The target is a protein adenylyltransferase, possibly just one domain of it: MITLQEIINTIRKLKDEIKKKYKVTSIGVFGSYIRAEQKEDSDIDILVDFADGADLIDLIELENFLIERLNFKVDVVPKRALREEFKDAILREVAYI

The starting antibody Fv, numbered sequentially along each chain, is: VH: QVQLQESGPGLVKPSETLSLTCTVSGFPVSRNIWHWVRQAPGKGLEWLGVIVGDQKTYYNTPFTSRLTISVDTSKNQFSLKLSSVTAADTAVYYCARSKISYLDHWGQGTLVTVSS VL: EIVLTQSPDFQSVTPKEKVTITCRASQSVRTNLHWYQQKPDQSPKLLIKHGRFLESGIPSRFSGSGSGTDFTLTINSLEAEDAATYYCQQSRNFLFTFGQGTKLEIK

Modelled complex:
Amino acid sequence: MITLQEIINTIRKLKDEIKKKYKVTSIGVFGSYIRAEQKEDSDIDILVDFADGADLIDLIELENFLIERLNFKVDVVPKRALREEFKDAILREVAYI
Amino acid sequence: QVQLQESGPGLVKPSETLSLTCTVSGFPVSRNIWHWVRQAPGKGLEWLGVIVGDQKTYYNTPFTSRLTISVDTSKNQFSLKLSSVTAADTAVYYCARSKISYLDHWGQGTLVTVSS
Amino acid sequence: EIVLTQSPDFQSVTPKEKVTITCRASQSVRTNLHWYQQKPDQSPKLLIKHGRFLESGIPSRFSGSGSGTDFTLTINSLEAEDAATYYCQQSRNFLFTFGQGTKLEIK
């Protein structure tokens, strides 16, 4: 099972590439890994904010890139896709990288 | 919990417009990725198109001139319009949600028959 | 357009047997390939995402492997309830496509 620190370290090394290639303005970890509630079948929840002009291709390519580099289940969530009732809680817990 | 339900007429005449609505509960329609997929009787699944969030659409190539997908945020619905239908458009139509790459929630499907 | 070709189109299988279904893409989809099960008169159900990750609630007898152009869905010790049609789907780009389907029936 991958650790939170391994996730953060890996993404930190890739941050410049992620921002340039996929029009990402911010990236962070949230969900079960931040709360230390993850199980073997848990997805790594990644919160991203995109520059204007990002599209579905940017989302697909970023998700695939992170799965390849982490070799683990990744769920990329755009900030604009957060449900309003959960948004404040997620934004309080997120660890930006 | 996300739930999707298709609604609309089950019979459409040739050359008219097929119009369906997917009612979404459990998630705001404006903040997700929504698809239409169809399946002709006895045939496989055919992806029609997607709307991302509230506005950006991508359509499968054969449908680009006939297909419109749109969102009504006030009713938490998204819709399909397929113009100039023929018997070849007879199919079960599904609405679905994706977690970007894969379709993790599907409606029940609704059969639309195109016939005189 | 990325064409997905499944093999076989149809297979008659005995319970407890291992079943293998393949999906070949006309060009690389890297790991962007997903598997669905559709039972008669039901909506499709997601089984495997990104070629290898089991969806929550899916029995562990289902597994997936592959990358690039060649992918495999395996049912290790088939159950009678696994009689269904199976589809692969690619998401390498926004023009999603499905394979033609593989129908499994119980002998």

Every structure and binding outcome described here is a computational prediction, not a measurement.

## Candidate 1: heavy F27W/light S91Y

The heavy F27W/light S91Y variant is one to drop, with worse predicted binding. In the parent, meaning the best design so far, heavy F27 rests against target R83, and light S91 grazes target I60. The variant cannot be placed reliably on the target. Both side chains grow, so crowding is plausible, but neither mutation can be singled out.

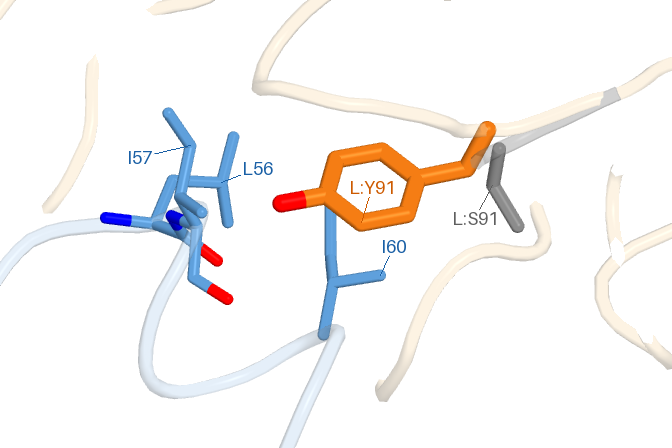
Light S91Y overlaid on the parent's pose, with the old side chain gray, the new one orange, and target L56, I57 and I60 blue. Each close-up shows one of several predicted models, with close polar atoms joined by dashes; the discussion ignores those that don't recur across predictions.

## Candidate 2: heavy G53L/light N32L

Judged against the parent, heavy G53L/light N32L has a far firmer predicted hold. Heavy G53 makes no consistent contact, whereas leucine reaches target R80 and A81. Light L32 keeps asparagine's contact with target N64 and adds I60. The added nonpolar packing probably outweighs the loss of heavy I100's and S101's contacts with target E63. Both mutations carry forward and share the credit.

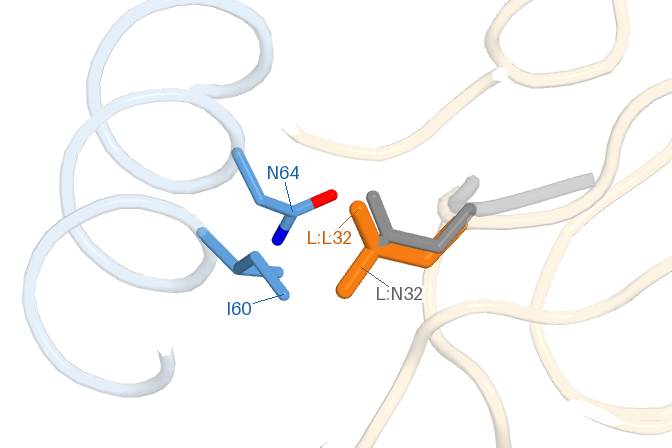
Light N32L beside target I60 and N64.

## Candidate 3: light L32Q/F94M

The short version for light L32Q/F94M: likely no change in binding. Glutamine preserves the packing against target I60 and N64 and hydrogen-bonds to I60's backbone. Methionine keeps phenylalanine's contact with target I57 and adds L56. Both seem adequate substitutes, at least together, but the parent stays.

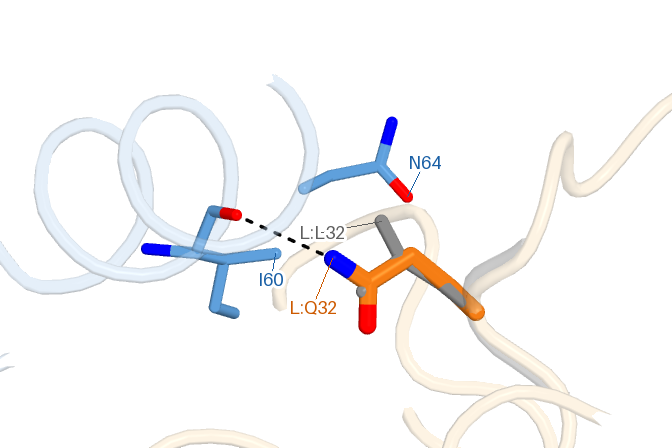
Light L32Q with target I60 and N64.

## Candidate 4: light R30A/F53Y

For light R30A/F53Y, predicted affinity falls. Light R30 forms salt bridges with target E61 and E68, which alanine cannot replace. Tyrosine at light 53 meets the same target residues as phenylalanine: I67, F72 and K73. The lost charge pairing is the likelier cause, though it is not tested alone.

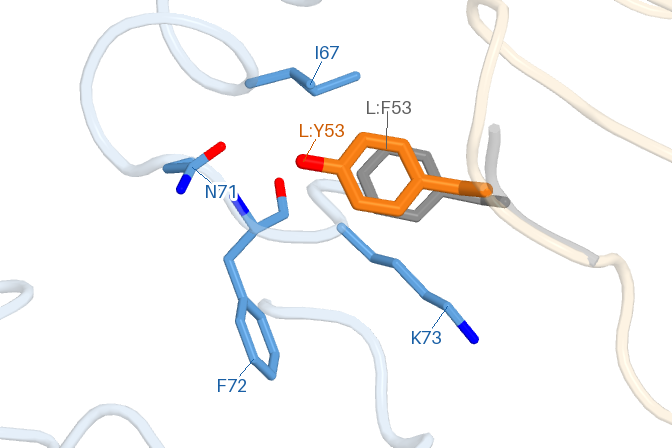
Light F53Y near target I67, N71, F72 and K73.

## Candidate 5: heavy L53S/light T31N

Introduced into the parent, heavy L53S/light T31N is predicted to impair binding. Serine gives up leucine's packing against target R80 and A81. Light T31 hydrogen-bonds to target N64 through both side chain and backbone, while asparagine only brushes N64 and E68. Either loss could account for the decline.

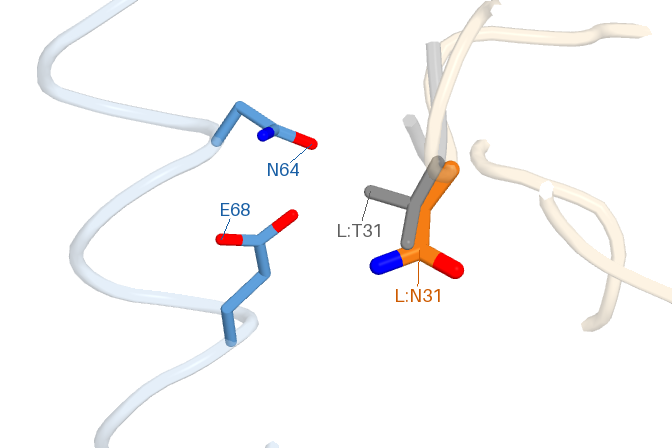
Light T31N beside target N64 and E68.

## Candidate 6: heavy Q55G/K99R

Heavy Q55G/K99R is set aside, as it is expected to bind worse. Glycine removes heavy Q55's hydrogen bond to target R80 and may loosen the loop. Arginine retains lysine's packing and salt bridge with target D75. Elsewhere, heavy P28 loses touch with target R83, so the cost may be spread across several places.

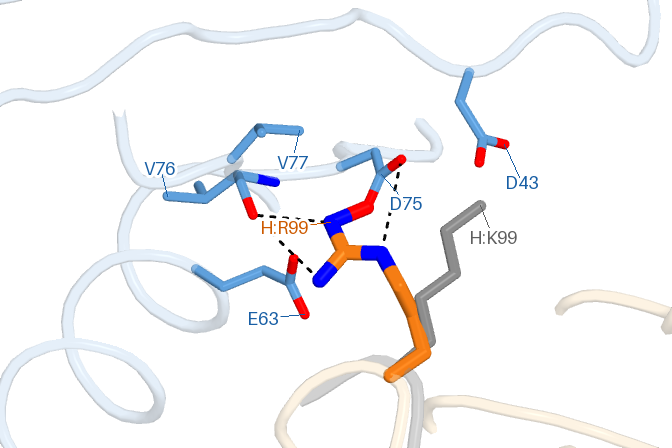
Heavy K99R among target D43, E63, D75, V76 and V77.

## Candidate 7: light L32E/F53L

Compared with the parent, light L32E/F53L has a far looser modelled hold. Light L32 normally lies against target I60 and N64, and light F53 covers target I67, F72 and K73. No dependable bound arrangement emerges, so any explanation is tentative. Glutamate may be unwelcome beside a target helix already carrying E61 and E63, and leucine offers less surface than an aromatic ring.

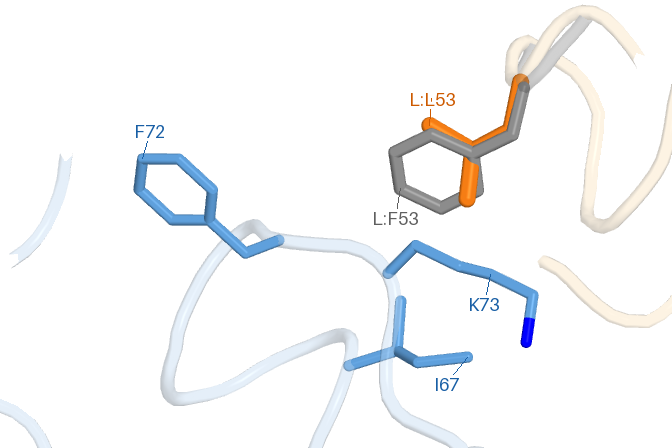
Light F53L overlaid on the parent's pose, with target I67, F72 and K73.

## Candidate 8: heavy V52D

In brief, heavy V52D likely binds far better. Aspartate touches target L56 just as valine does, so that contact does not explain the gain. The changes appear around it: heavy I33 and V50 now meet target L56, and heavy D54 forms a salt bridge with target R80.

Aspartate may favor a loop shape that positions these neighbors better, although a few contacts disappear, including light R30's bridge to target E61. The mutation joins the parent.

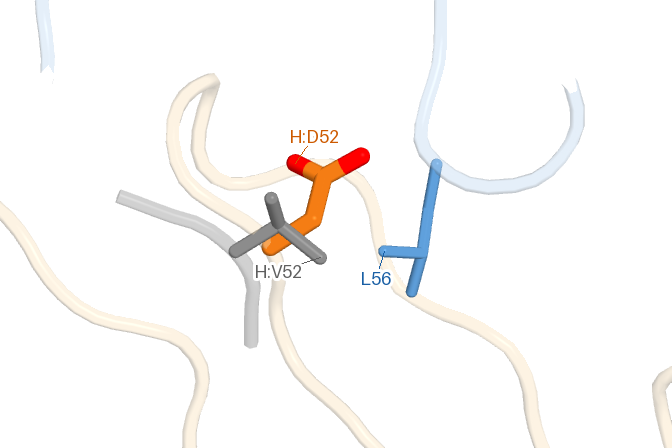
Heavy V52D next to target L56.

## Candidate 9: heavy G26P

With heavy G26P, computed affinity stays about level. Glycine's backbone hydrogen bond to target R83 gives way to a glancing contact from proline. That bond appears dispensable, and the parent is unchanged.

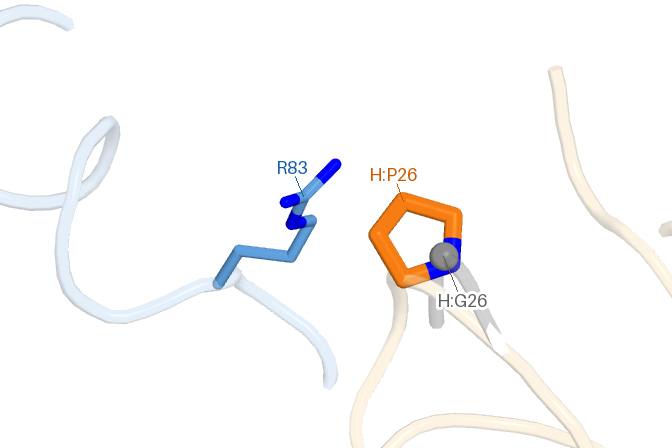
Heavy G26P beside target R83.

## Candidate 10: heavy I100L/light F53L

Adding heavy I100L/light F53L weakens predicted binding. At heavy 100, leucine keeps target L59 but trades I60 and V76 for E63. At light 53, leucine holds target I67 and K73 but loses F72, suggesting that the ring's reach matters. Light R30 also loses its bridge to target E68 and sits near target K21, another positive charge. These possible costs cannot be separated.

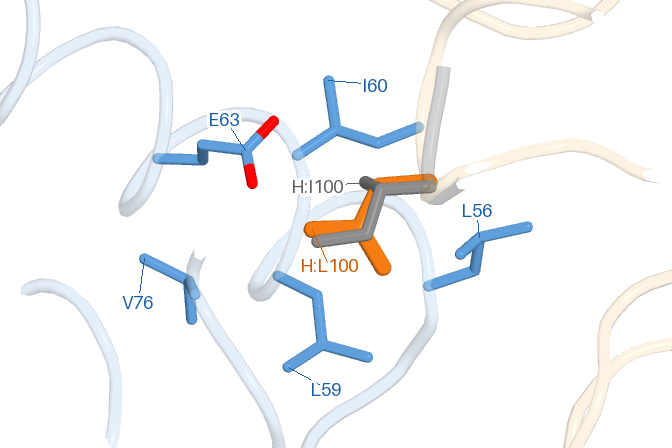
Heavy I100L among target L56, L59, I60, E63 and V76.

## Candidate 11: heavy L53R

Heavy L53R is a variant to discard, with poorer binding predicted. Leucine fits against target P78, R80 and A81, while arginine keeps only A81. This single mutation suggests that the spot suits a compact hydrophobic group better than a long, positive side chain near target R80.

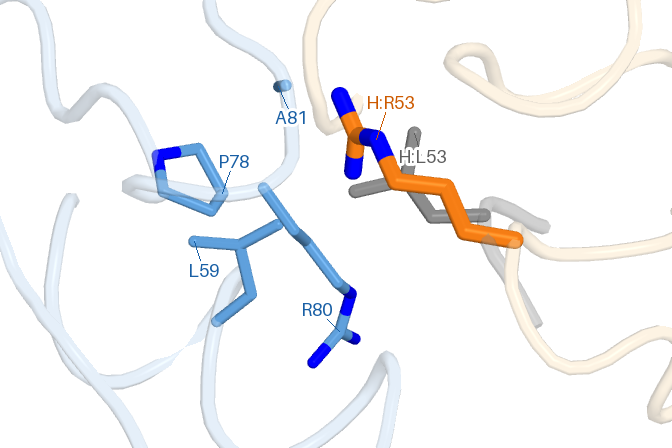
Heavy L53R with target L59, P78, R80 and A81.

## Candidate 12: light T31K

Next to the parent, light T31K has a looser predicted grip. Threonine's hydrogen bond to target N64 disappears, and lysine merely skims N64 and E68. Light R30 also loses its salt bridge with target E68. As with asparagine earlier, a longer polar side chain seems a poor substitute for a well-placed hydroxyl.

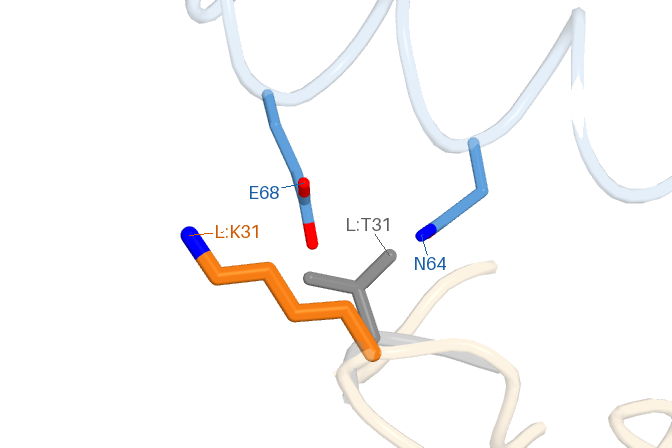
Light T31K near target N64 and E68.

## Candidate 13: heavy I100G/light F94A

The upshot for heavy I100G/light F94A: likely better binding. Heavy I100 presses against target L59, I60 and V76, whereas glycine only grazes L56, L59 and I60. Alanine at light 94 keeps target L56 but lets go of I57. Meanwhile, heavy Y58 gains a hydrogen bond to target D55 and packing against I57.

Removing bulk may let the surrounding residues settle more comfortably on this helix, though neither mutation is tested alone. Both carry forward.

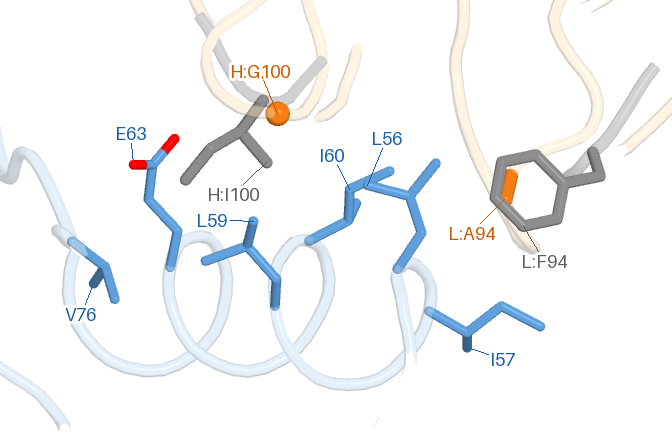
Heavy I100G/light F94A with target L56, I57, L59, I60, E63 and V76.

## Candidate 14: heavy P28S

For heavy P28S, expected affinity holds roughly steady. Neither proline nor serine makes a lasting target contact in this parent. Heavy D52 loses its contact with target L56 at no apparent cost, and the mutation is not retained.

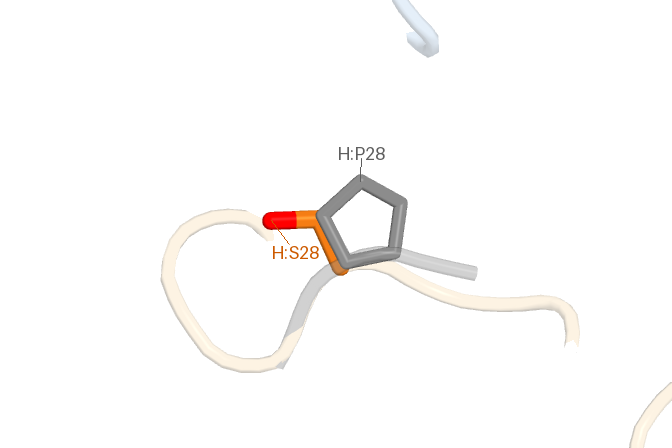
Heavy P28S, with no target residue close enough to draw.

## Candidate 15: heavy D52N/light S91Q

In this binder, heavy D52N/light S91Q severely impairs modelled binding. Asparagine still touches target L56, and glutamine packs more fully against target I60 than serine does. However, three supporting contacts vanish: heavy I33 with target L56, heavy D54 with target R80, and heavy Y58's hydrogen bond to target D55. Aspartate's charge may help organize this region, or extra bulk at light 91 may shift the fit.

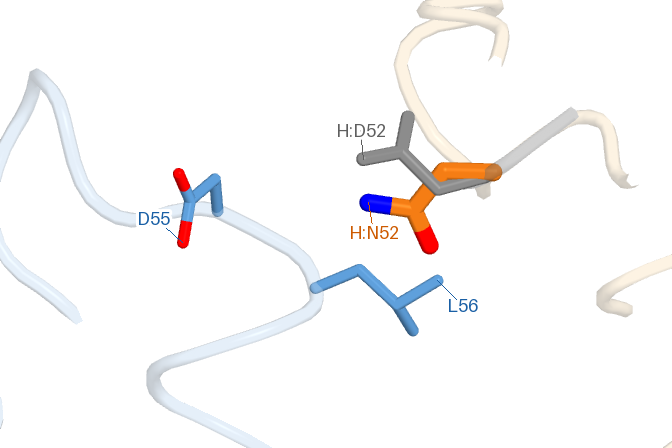
Heavy D52N beside target D55 and L56.

## Candidate 16: heavy P28S/Q55E

Heavy P28S/Q55E brings no real predicted gain or loss. Neither position engages the target consistently, before or after mutation. Heavy Q55's earlier bond to target R80 is already absent in this parent, which may explain the tolerance. The parent stands.

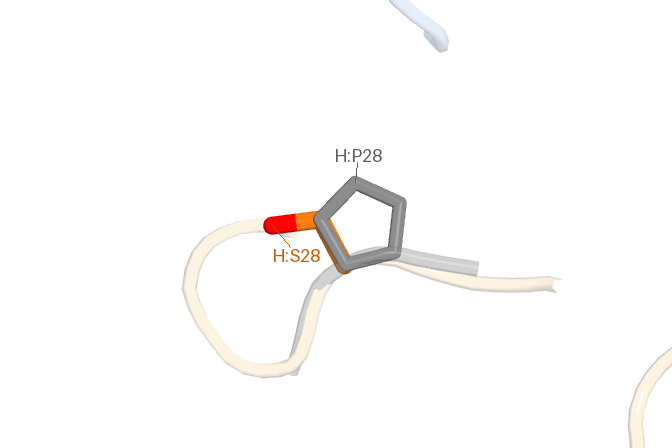
Heavy P28S, with no target residue near enough to show.

## The design and its interface

The best design overall is candidate 13, which carries heavy V52D/G53L/I100G and light N32L/F94A and is predicted to bind far better than the start: VH: QVQLQESGPGLVKPSETLSLTCTVSGFPVSRNIWHWVRQAPGKGLEWLGVIDLDQKTYYNTPFTSRLTISVDTSKNQFSLKLSSVTAADTAVYYCARSKGSYLDHWGQGTLVTVSS VL: EIVLTQSPDFQSVTPKEKVTITCRASQSVRTLLHWYQQKPDQSPKLLIKHGRFLESGIPSRFSGSGSGTDFTLTINSLEAEDAATYYCQQSRNALFTFGQGTKLEIK

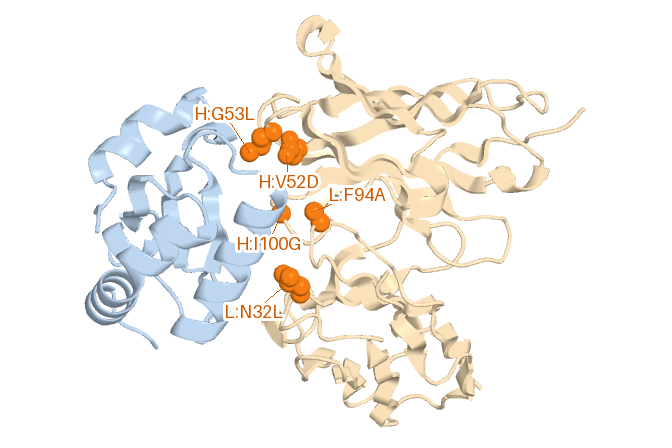
The whole complex, with the target pale blue, the binder pale orange, and side chains that differ from the start as orange spheres.

The predictions favor moderate-sized hydrophobic side chains at two spots: heavy L53 against target P78, R80 and A81, and light L32 against target I60 and N64, where neutral glutamine also seems acceptable. Around target L56, they favor aspartate at heavy 52, with heavy I33, V50 and Y58 supplying packing. Small residues at heavy 100 and light 94 do well as a pair, while light F53 lays an aromatic ring across target I67, F72 and K73.

Complementary charges surround this packing. Heavy R31, D54, K56 and K99 pair with target E84, R80, D55 and D75, respectively, and light R30 pairs with target E68. Light T31, H50 and R52 hydrogen-bond to target N64, E63 and N71, in that order.

The predictions argue most directly against arginine at heavy 53 and lysine at light 31. Paired mutations also caution against enlarging light 91, placing an acid at light 32, neutralizing heavy D52, or removing light R30's charge or light F53's ring. Throughout, they appear to reward a side chain that lets its neighbors fit, even when it makes little contact itself.